The target is a DUF488 family protein from Bacillota.

Target sequence: MDLRIGRVYRDEPAPPGAYRVLVDRLWPRGIRKEDAPWDAWWKDLTPSDALRRWYHQDPEGRWDGFRRRYREELDALGDEVTAPALAACRRYGTVVLLTAARNPDRSHVPVLRQWLIERLGEAAGA

Starting nanobody, numbered sequentially along the chain: QVQLQESGGGLVQPGGSLRLSCAASGLTGTIDSMSWYRQAPGKERELVATTIGIRGRTQYADSVKGRFTISRDNAKNTVSLQMNSLKPEDTAVYYCNLFIIEGSLARDYWGQGTQVTVSS

This is the structural model for those sequences.
Amino acid sequence: MDLRIGRVYRDEPAPPGAYRVLVDRLWPRGIRKEDAPWDAWWKDLTPSDALRRWYHQDPEGRWDGFRRRYREELDALGDEVTAPALAACRRYGTVVLLTAARNPDRSHVPVLRQWLIERLGEAAGA
Amino acid sequence: QVQLQESGGGLVQPGGSLRLSCAASGLTGTIDSMSWYRQAPGKERELVATTIGIRGRTQYADSVKGRFTISRDNAKNTVSLQMNSLKPEDTAVYYCNLFIIEGSLARDYWGQGTQVTVSS
């Protein structure tokens, strides 16, 4: 399983058949619908509007809390929301998680990536 | 139940062309991708070309880029593979594949395969 993190504004290299997904809650600025570089939009796996607003009131002080609370949101999602994303991960083998964030490694996306790894490992263990 | 009907294989000389077609029926969900795979004797099945996601983004194996073209007709649930400038190494059984997402379930469906032989 190969889960990569990339920016929507870059040409992210990946093997043929890799699956590209937008993992931002908002449509990235400057990207027209016909030019979107992703195959699917996992909007419901992103941090809630309330969590994002809470975090942005004090980003330096709330980063650890943001990551913890986002993980809690992911854990609370039902199978009807999560199962399609997990199935795509298993089917395509390489998935590129795309974000408009300037620094993807300091965004919500690493939390999502780790959560997906754990859920895919649990299914493999069963 | 989902059924796939493949056609268009055959024997062709090097440099020739073939067009494969695959029509799907009995669909009960959303097709996420339609693809062509191939398997030569003694080798593992490999992806040749795919149309991915709701926008139908195409990708190709490096060995076929510029020679093969995949196309998709969503109204007829049909995927085709135009194969030009065929080479002996393109000899294989070609399989149509659909990946379908239906609620919390996801499944691959495979055709029975069609033989392509490139020989002088």

All structures and binding effects here are computed rather than measured, so they may be mistaken.

The first mutant changes the nanobody's isoleucine 54 to serine and phenylalanine 99 to glutamine, and ranks far worse than the start. Phe99, in CDR3, originally rests against the target's Ala87, Arg91 and Tyr92, while Ile54, in CDR2, only grazes its Asp39. Both replacements trade hydrophobic surface for polar groups, and no reliable binding mode emerges. Their effects cannot be separated here.

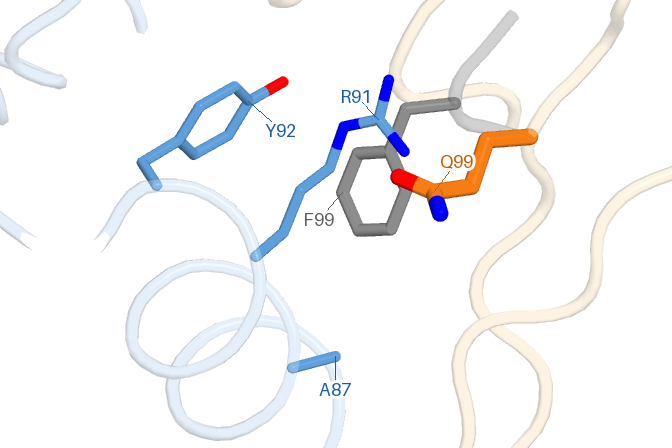
Phenylalanine 99 to glutamine beside Ala87, Arg91 and Tyr92, with the old side chain gray, the new one orange and target residues blue. Each close-up shows one of several predicted models, with close polar atoms joined by dashes; the text follows the consensus of the predictions, so the two can differ.

Changing phenylalanine 99 to isoleucine alone also ranks far worse. The complex again cannot be placed with confidence. Hydrophobicity by itself thus seems insufficient: a branched side chain probably cannot cover the target's Arg91 and Tyr92 as a flat ring does.

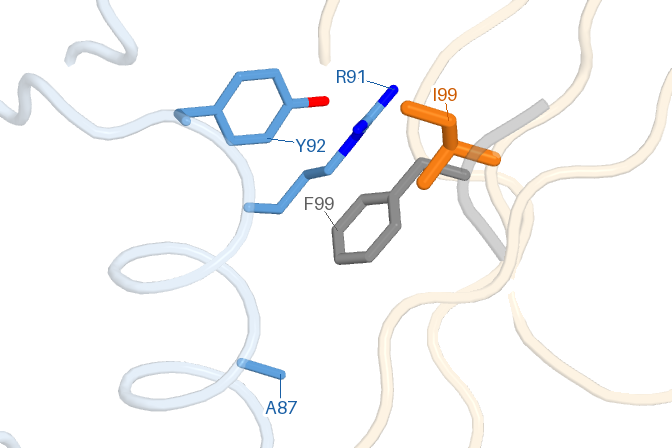
Phenylalanine 99 to isoleucine, with the target's Ala87, Arg91 and Tyr92.

With serine 35 to aspartate and phenylalanine 99 to glycine, the design ranks far worse and has no dependable docked position. Ser35, in CDR1, lies just within reach of the target's Arg91, where an acid might seem welcome. Glycine removes the neighboring ring entirely, however, which could mask any benefit.

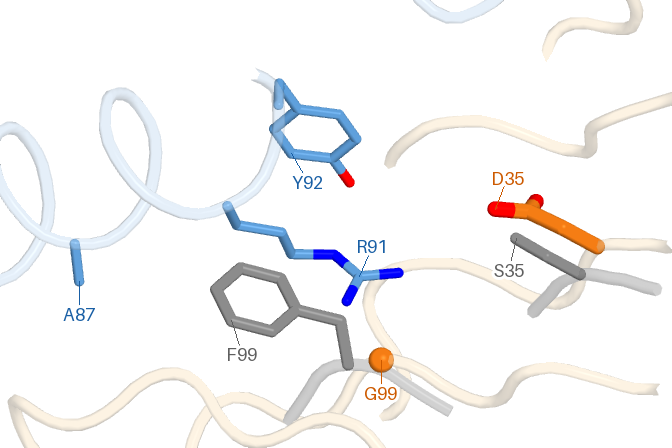
Phenylalanine 99 to glycine and serine 35 to aspartate, near the target's Ala87, Arg91 and Tyr92.

A CDR3 mutant combining glycine 103 to isoleucine with leucine 105 to arginine ranks far better and becomes the current lead. Gly103 brushes the target's Pro84, but Ile103 makes no lasting contact. Conversely, Arg105 lightly touches the target's Ala83 and Pro84, where Leu105 had no consistent partner. These small shifts do not explain the gain. A change in loop shape is possible, and neither replacement can be credited alone.

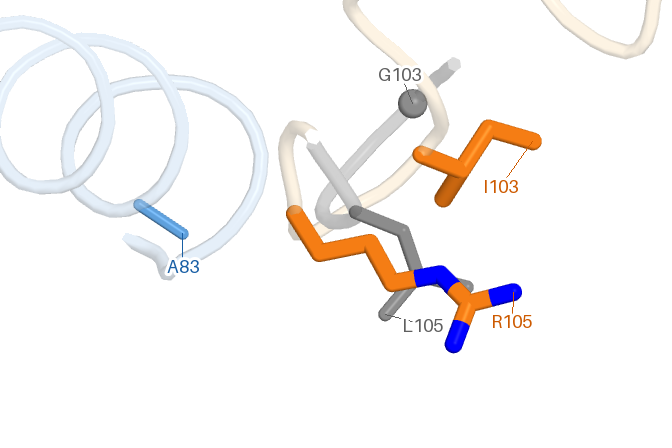
Glycine 103 to isoleucine and leucine 105 to arginine, with the target's Ala83.

Adding isoleucine 54 to tryptophan and serine 104 to glycine gives a mutant that ranks better, and both are carried forward. In the current lead, Ile54 forms a backbone-to-backbone hydrogen bond with the target's Asp39. Trp54 keeps it, adds one to the backbone of Trp38, and lies against Trp27, Lys33, Ala36, Trp38 and Asp39. Gly104 exchanges serine's packing on the target's Asp79 for glancing contacts with Asp79, Glu80, Ala83 and Pro84, while the nanobody's Ala106 settles onto Pro84. The broad indole ring is a plausible source of the gain, although it is not tested separately.

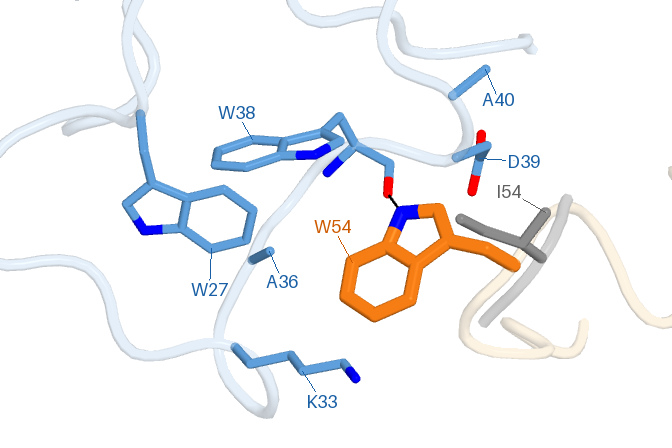
Isoleucine 54 to tryptophan among the target's Trp27, Lys33, Ala36, Trp38, Asp39 and Ala40.

Glutamine 59 to isoleucine, in CDR2, ranks better again and joins the current lead. The glutamine now scarcely reaches the target's Pro16, whereas isoleucine packs against it, and the nanobody's Arg57 gains a hydrogen bond to the Pro16 backbone. Proline's nonpolar ring probably suits a hydrocarbon neighbor better than an amide.

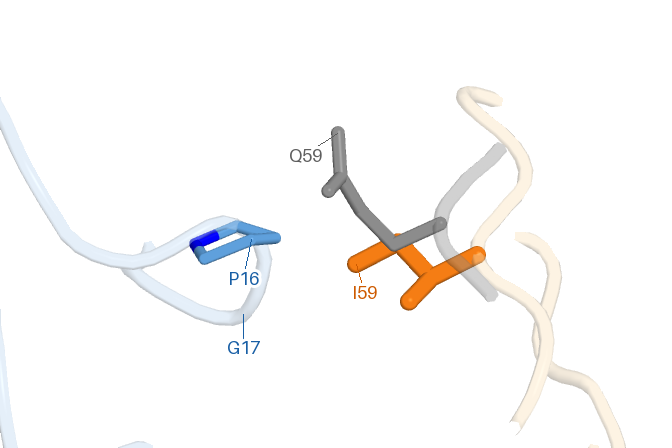
Glutamine 59 to isoleucine, with the target's Pro16 and Gly17.

When aspartate 108 is changed to asparagine, the mutant ranks worse. Asp108, in CDR3, packs against the target's Arg91 and forms a salt bridge with it. Asparagine offers only a hydrogen bond. The nanobody's Ser33 and Ser35 also gain hydrogen bonds to Arg91, but these neutral partners apparently cannot replace the charge pair.

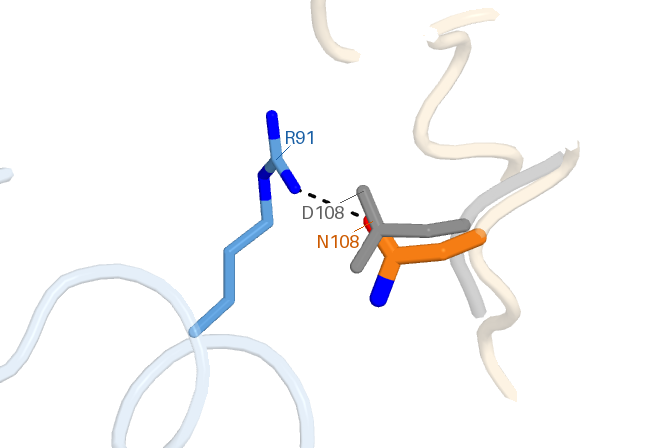
Aspartate 108 to asparagine, with the target's Arg91.

The conservative replacement of isoleucine 101 to leucine ranks worse too. Ile101, in CDR3, sits against the target's Pro84, which leucine hardly reaches. The nanobody's Ala106 also loses its hold on Pro84, though Ile59 gains contact with the target's Gly17. As these isomers are equal in size, the position of the branch probably determines the fit.

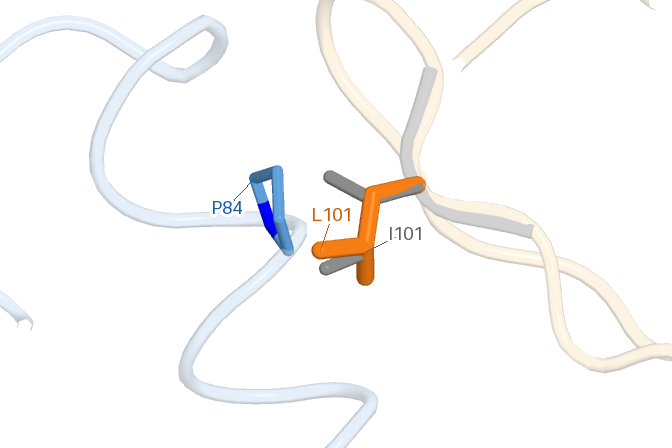
Isoleucine 101 to leucine, with the target's Pro84.

Serine 35 to proline, together with glycine 104 to phenylalanine, ranks worse than the current lead. Position 35 still only skims the target's Arg91. Phe104 packs against the target's Asp79 and Glu80, and the nanobody's Ser33 gains a hydrogen bond to Arg91, but Ala106 and Asp108 lose their packing on Pro84 and Arg91, respectively. The bulky ring may displace CDR3, or proline may strain the backbone.

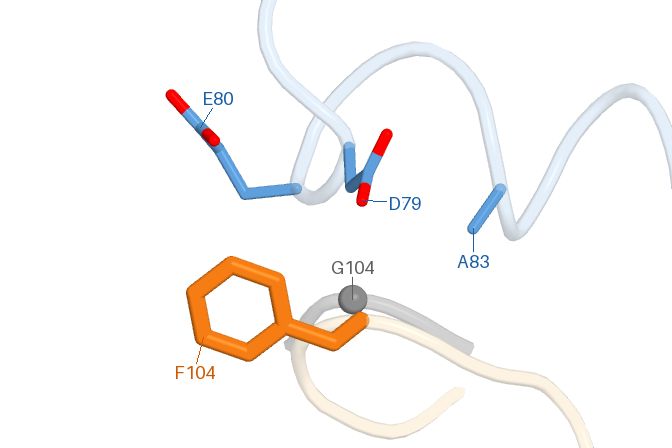
Glycine 104 to phenylalanine, with the target's Asp79, Glu80 and Ala83.

Arginine 57 to leucine yields a mutant that ranks far worse. From CDR2, Arg57 forms a salt bridge with the target's Asp39 and hydrogen bonds to the backbone of Pro16 and Ala18. Leucine can do neither, and no convincing complex is predicted. These bonds seem to outweigh any repulsion between Arg57 and the target's nearby Arg20.

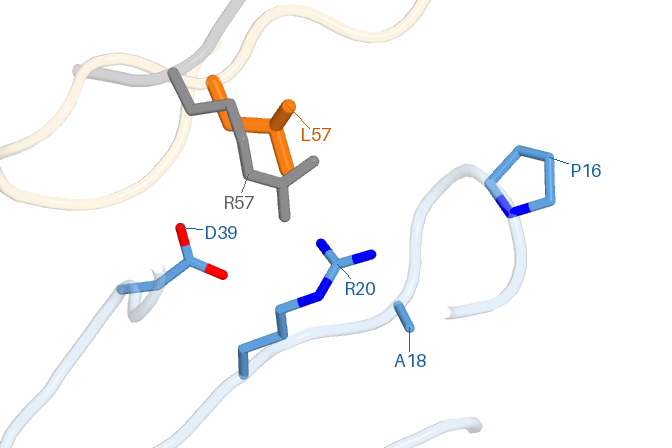
Arginine 57 to leucine, with the target's Pro16, Ala18, Arg20 and Asp39.

A mutant carrying phenylalanine 99 to aspartate ranks far worse. In the current lead, the ring covers the target's Ala87, Ala88, Arg91 and Tyr92, while aspartate packs only against Arg91. The nanobody also loses Ser33's hydrogen bond to Tyr92, Trp54's packing on Trp38 and Asp108's packing on Arg91. Losses so widespread suggest that the ring helps seat the whole binder.

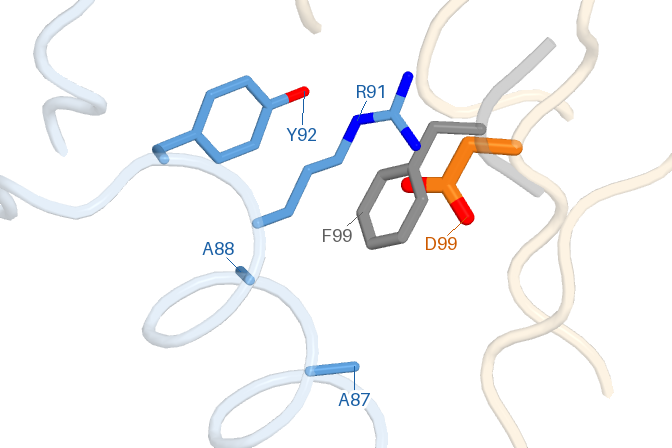
Phenylalanine 99 to aspartate, with the target's Ala87, Ala88, Arg91 and Tyr92.

Changing arginine 55 to isoleucine ranks worse. This CDR2 arginine lies along the target's Glu34 and Ala36 and donates hydrogen bonds to their backbone. Isoleucine keeps only the packing on Glu34, presumably because it is shorter and has no side-chain donor.

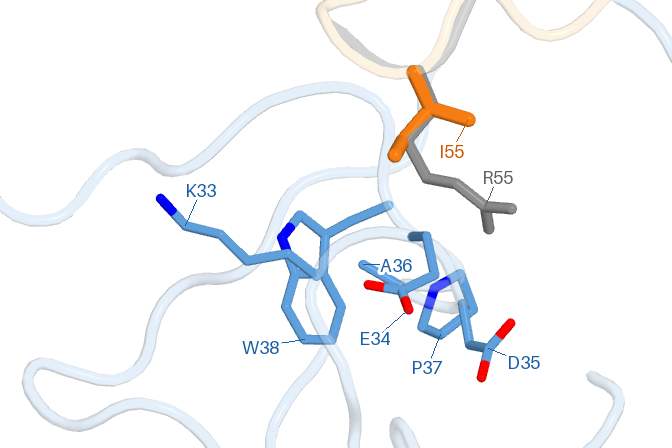
Arginine 55 to isoleucine, with the target's Lys33 through Trp38.

The pairing of arginine 55 to asparagine with arginine 105 to leucine likewise ranks worse. Asn55 hydrogen bonds to the backbone of the target's Lys33 and Ala36 but lacks arginine's packing. Leu105 touches the target's Ala83 and Pro84 as faintly as Arg105 does. Position 55 may need both reach and hydrogen bonding, although the other replacement could share the cost.

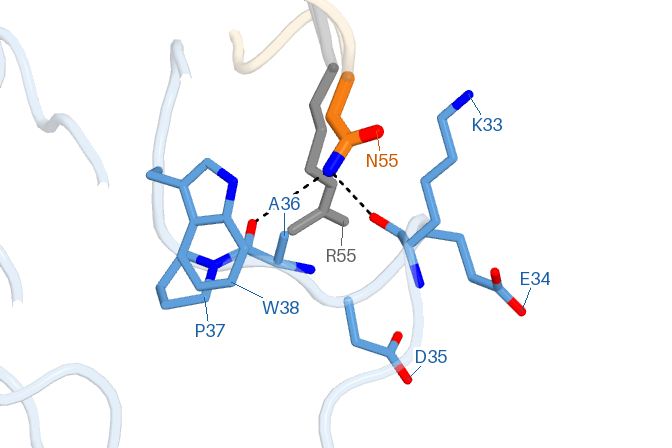
Arginine 55 to asparagine, with the target's Lys33 through Trp38.

With phenylalanine 99 to leucine, the design ranks far worse. Leucine still meets the target's Arg91 and Tyr92 but misses Ala87 and Ala88, and the nanobody's Ala106 and Asp108 lose their packing on Pro84 and Arg91. Even this fairly large hydrophobic residue appears too small, or the wrong shape, to stand in for the ring.

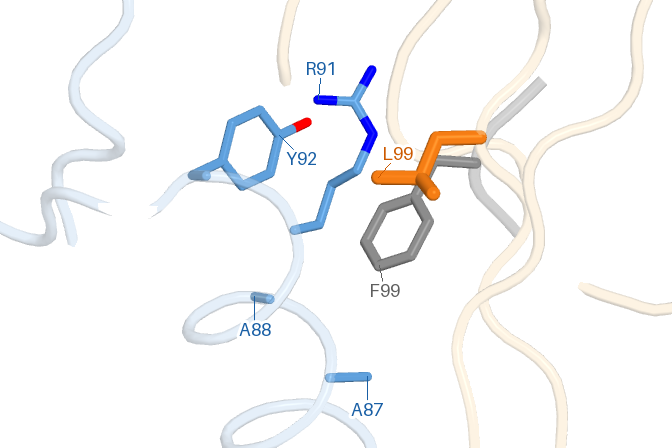
Phenylalanine 99 to leucine, with the target's Ala87, Ala88, Arg91 and Tyr92.

Combining aspartate 32 to tyrosine with phenylalanine 99 to leucine also ranks far worse. Asp32, in CDR1, hydrogen bonds to the target's Tyr19 and Tyr92 and rests against Tyr19. Leu99 alone still allows a modelled complex, but this mutant has no trustworthy one, hinting that tyrosine disrupts those bonds or crowds the site.

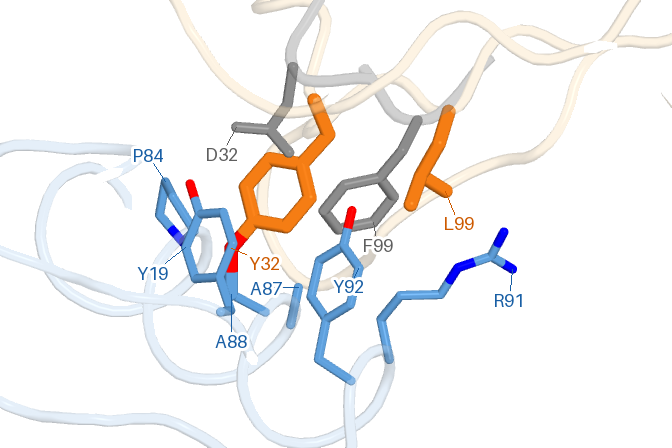
Aspartate 32 to tyrosine and phenylalanine 99 to leucine, with the target's Tyr19, Pro84, Ala87, Ala88, Arg91 and Tyr92.

The best design overall carries Trp54, Ile59, Ile103, Gly104 and Arg105. It ranks far better than the start, and its interface is predicted with confidence.

Final sequence: QVQLQESGGGLVQPGGSLRLSCAASGLTGTIDSMSWYRQAPGKERELVATTIGWRGRTIYADSVKGRFTISRDNAKNTVSLQMNSLKPEDTAVYYCNLFIIEIGRARDYWGQGTQVTVSS

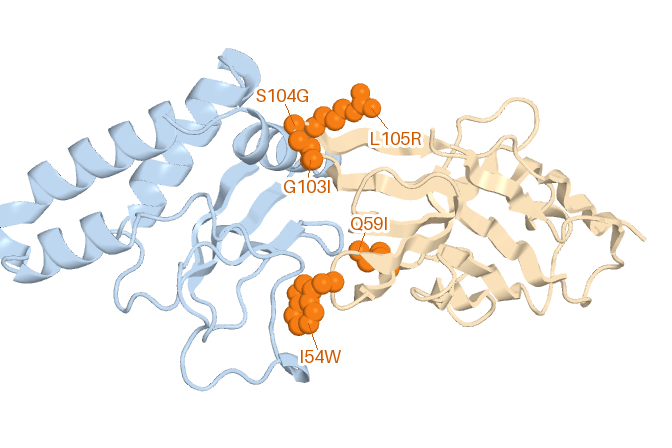
The final complex, with the target pale blue, the nanobody pale orange and side chains that differ from the start as orange spheres.

Against this target, the predictions favor phenylalanine at nanobody position 99, covering the target's Ala87, Ala88, Arg91 and Tyr92. Around it, they favor an acid at 108 for Arg91 and retain small polar residues at 32 and 33 for the target's tyrosines. In CDR2, they favor arginines at 55 and 57 that reach the target's backbone, with Arg57 also pairing with Asp39. Isoleucines at 59 and 101 suit the target's Pro16 and Pro84. Trp54 with Gly104, and Ile103 with Arg105, are supported only as pairs. The replacements to avoid are those that remove the ring at 99, neutralize 108, shorten the arginines at 55 and 57 or move the branch at 101, and possibly those that add bulk at 32 or 104.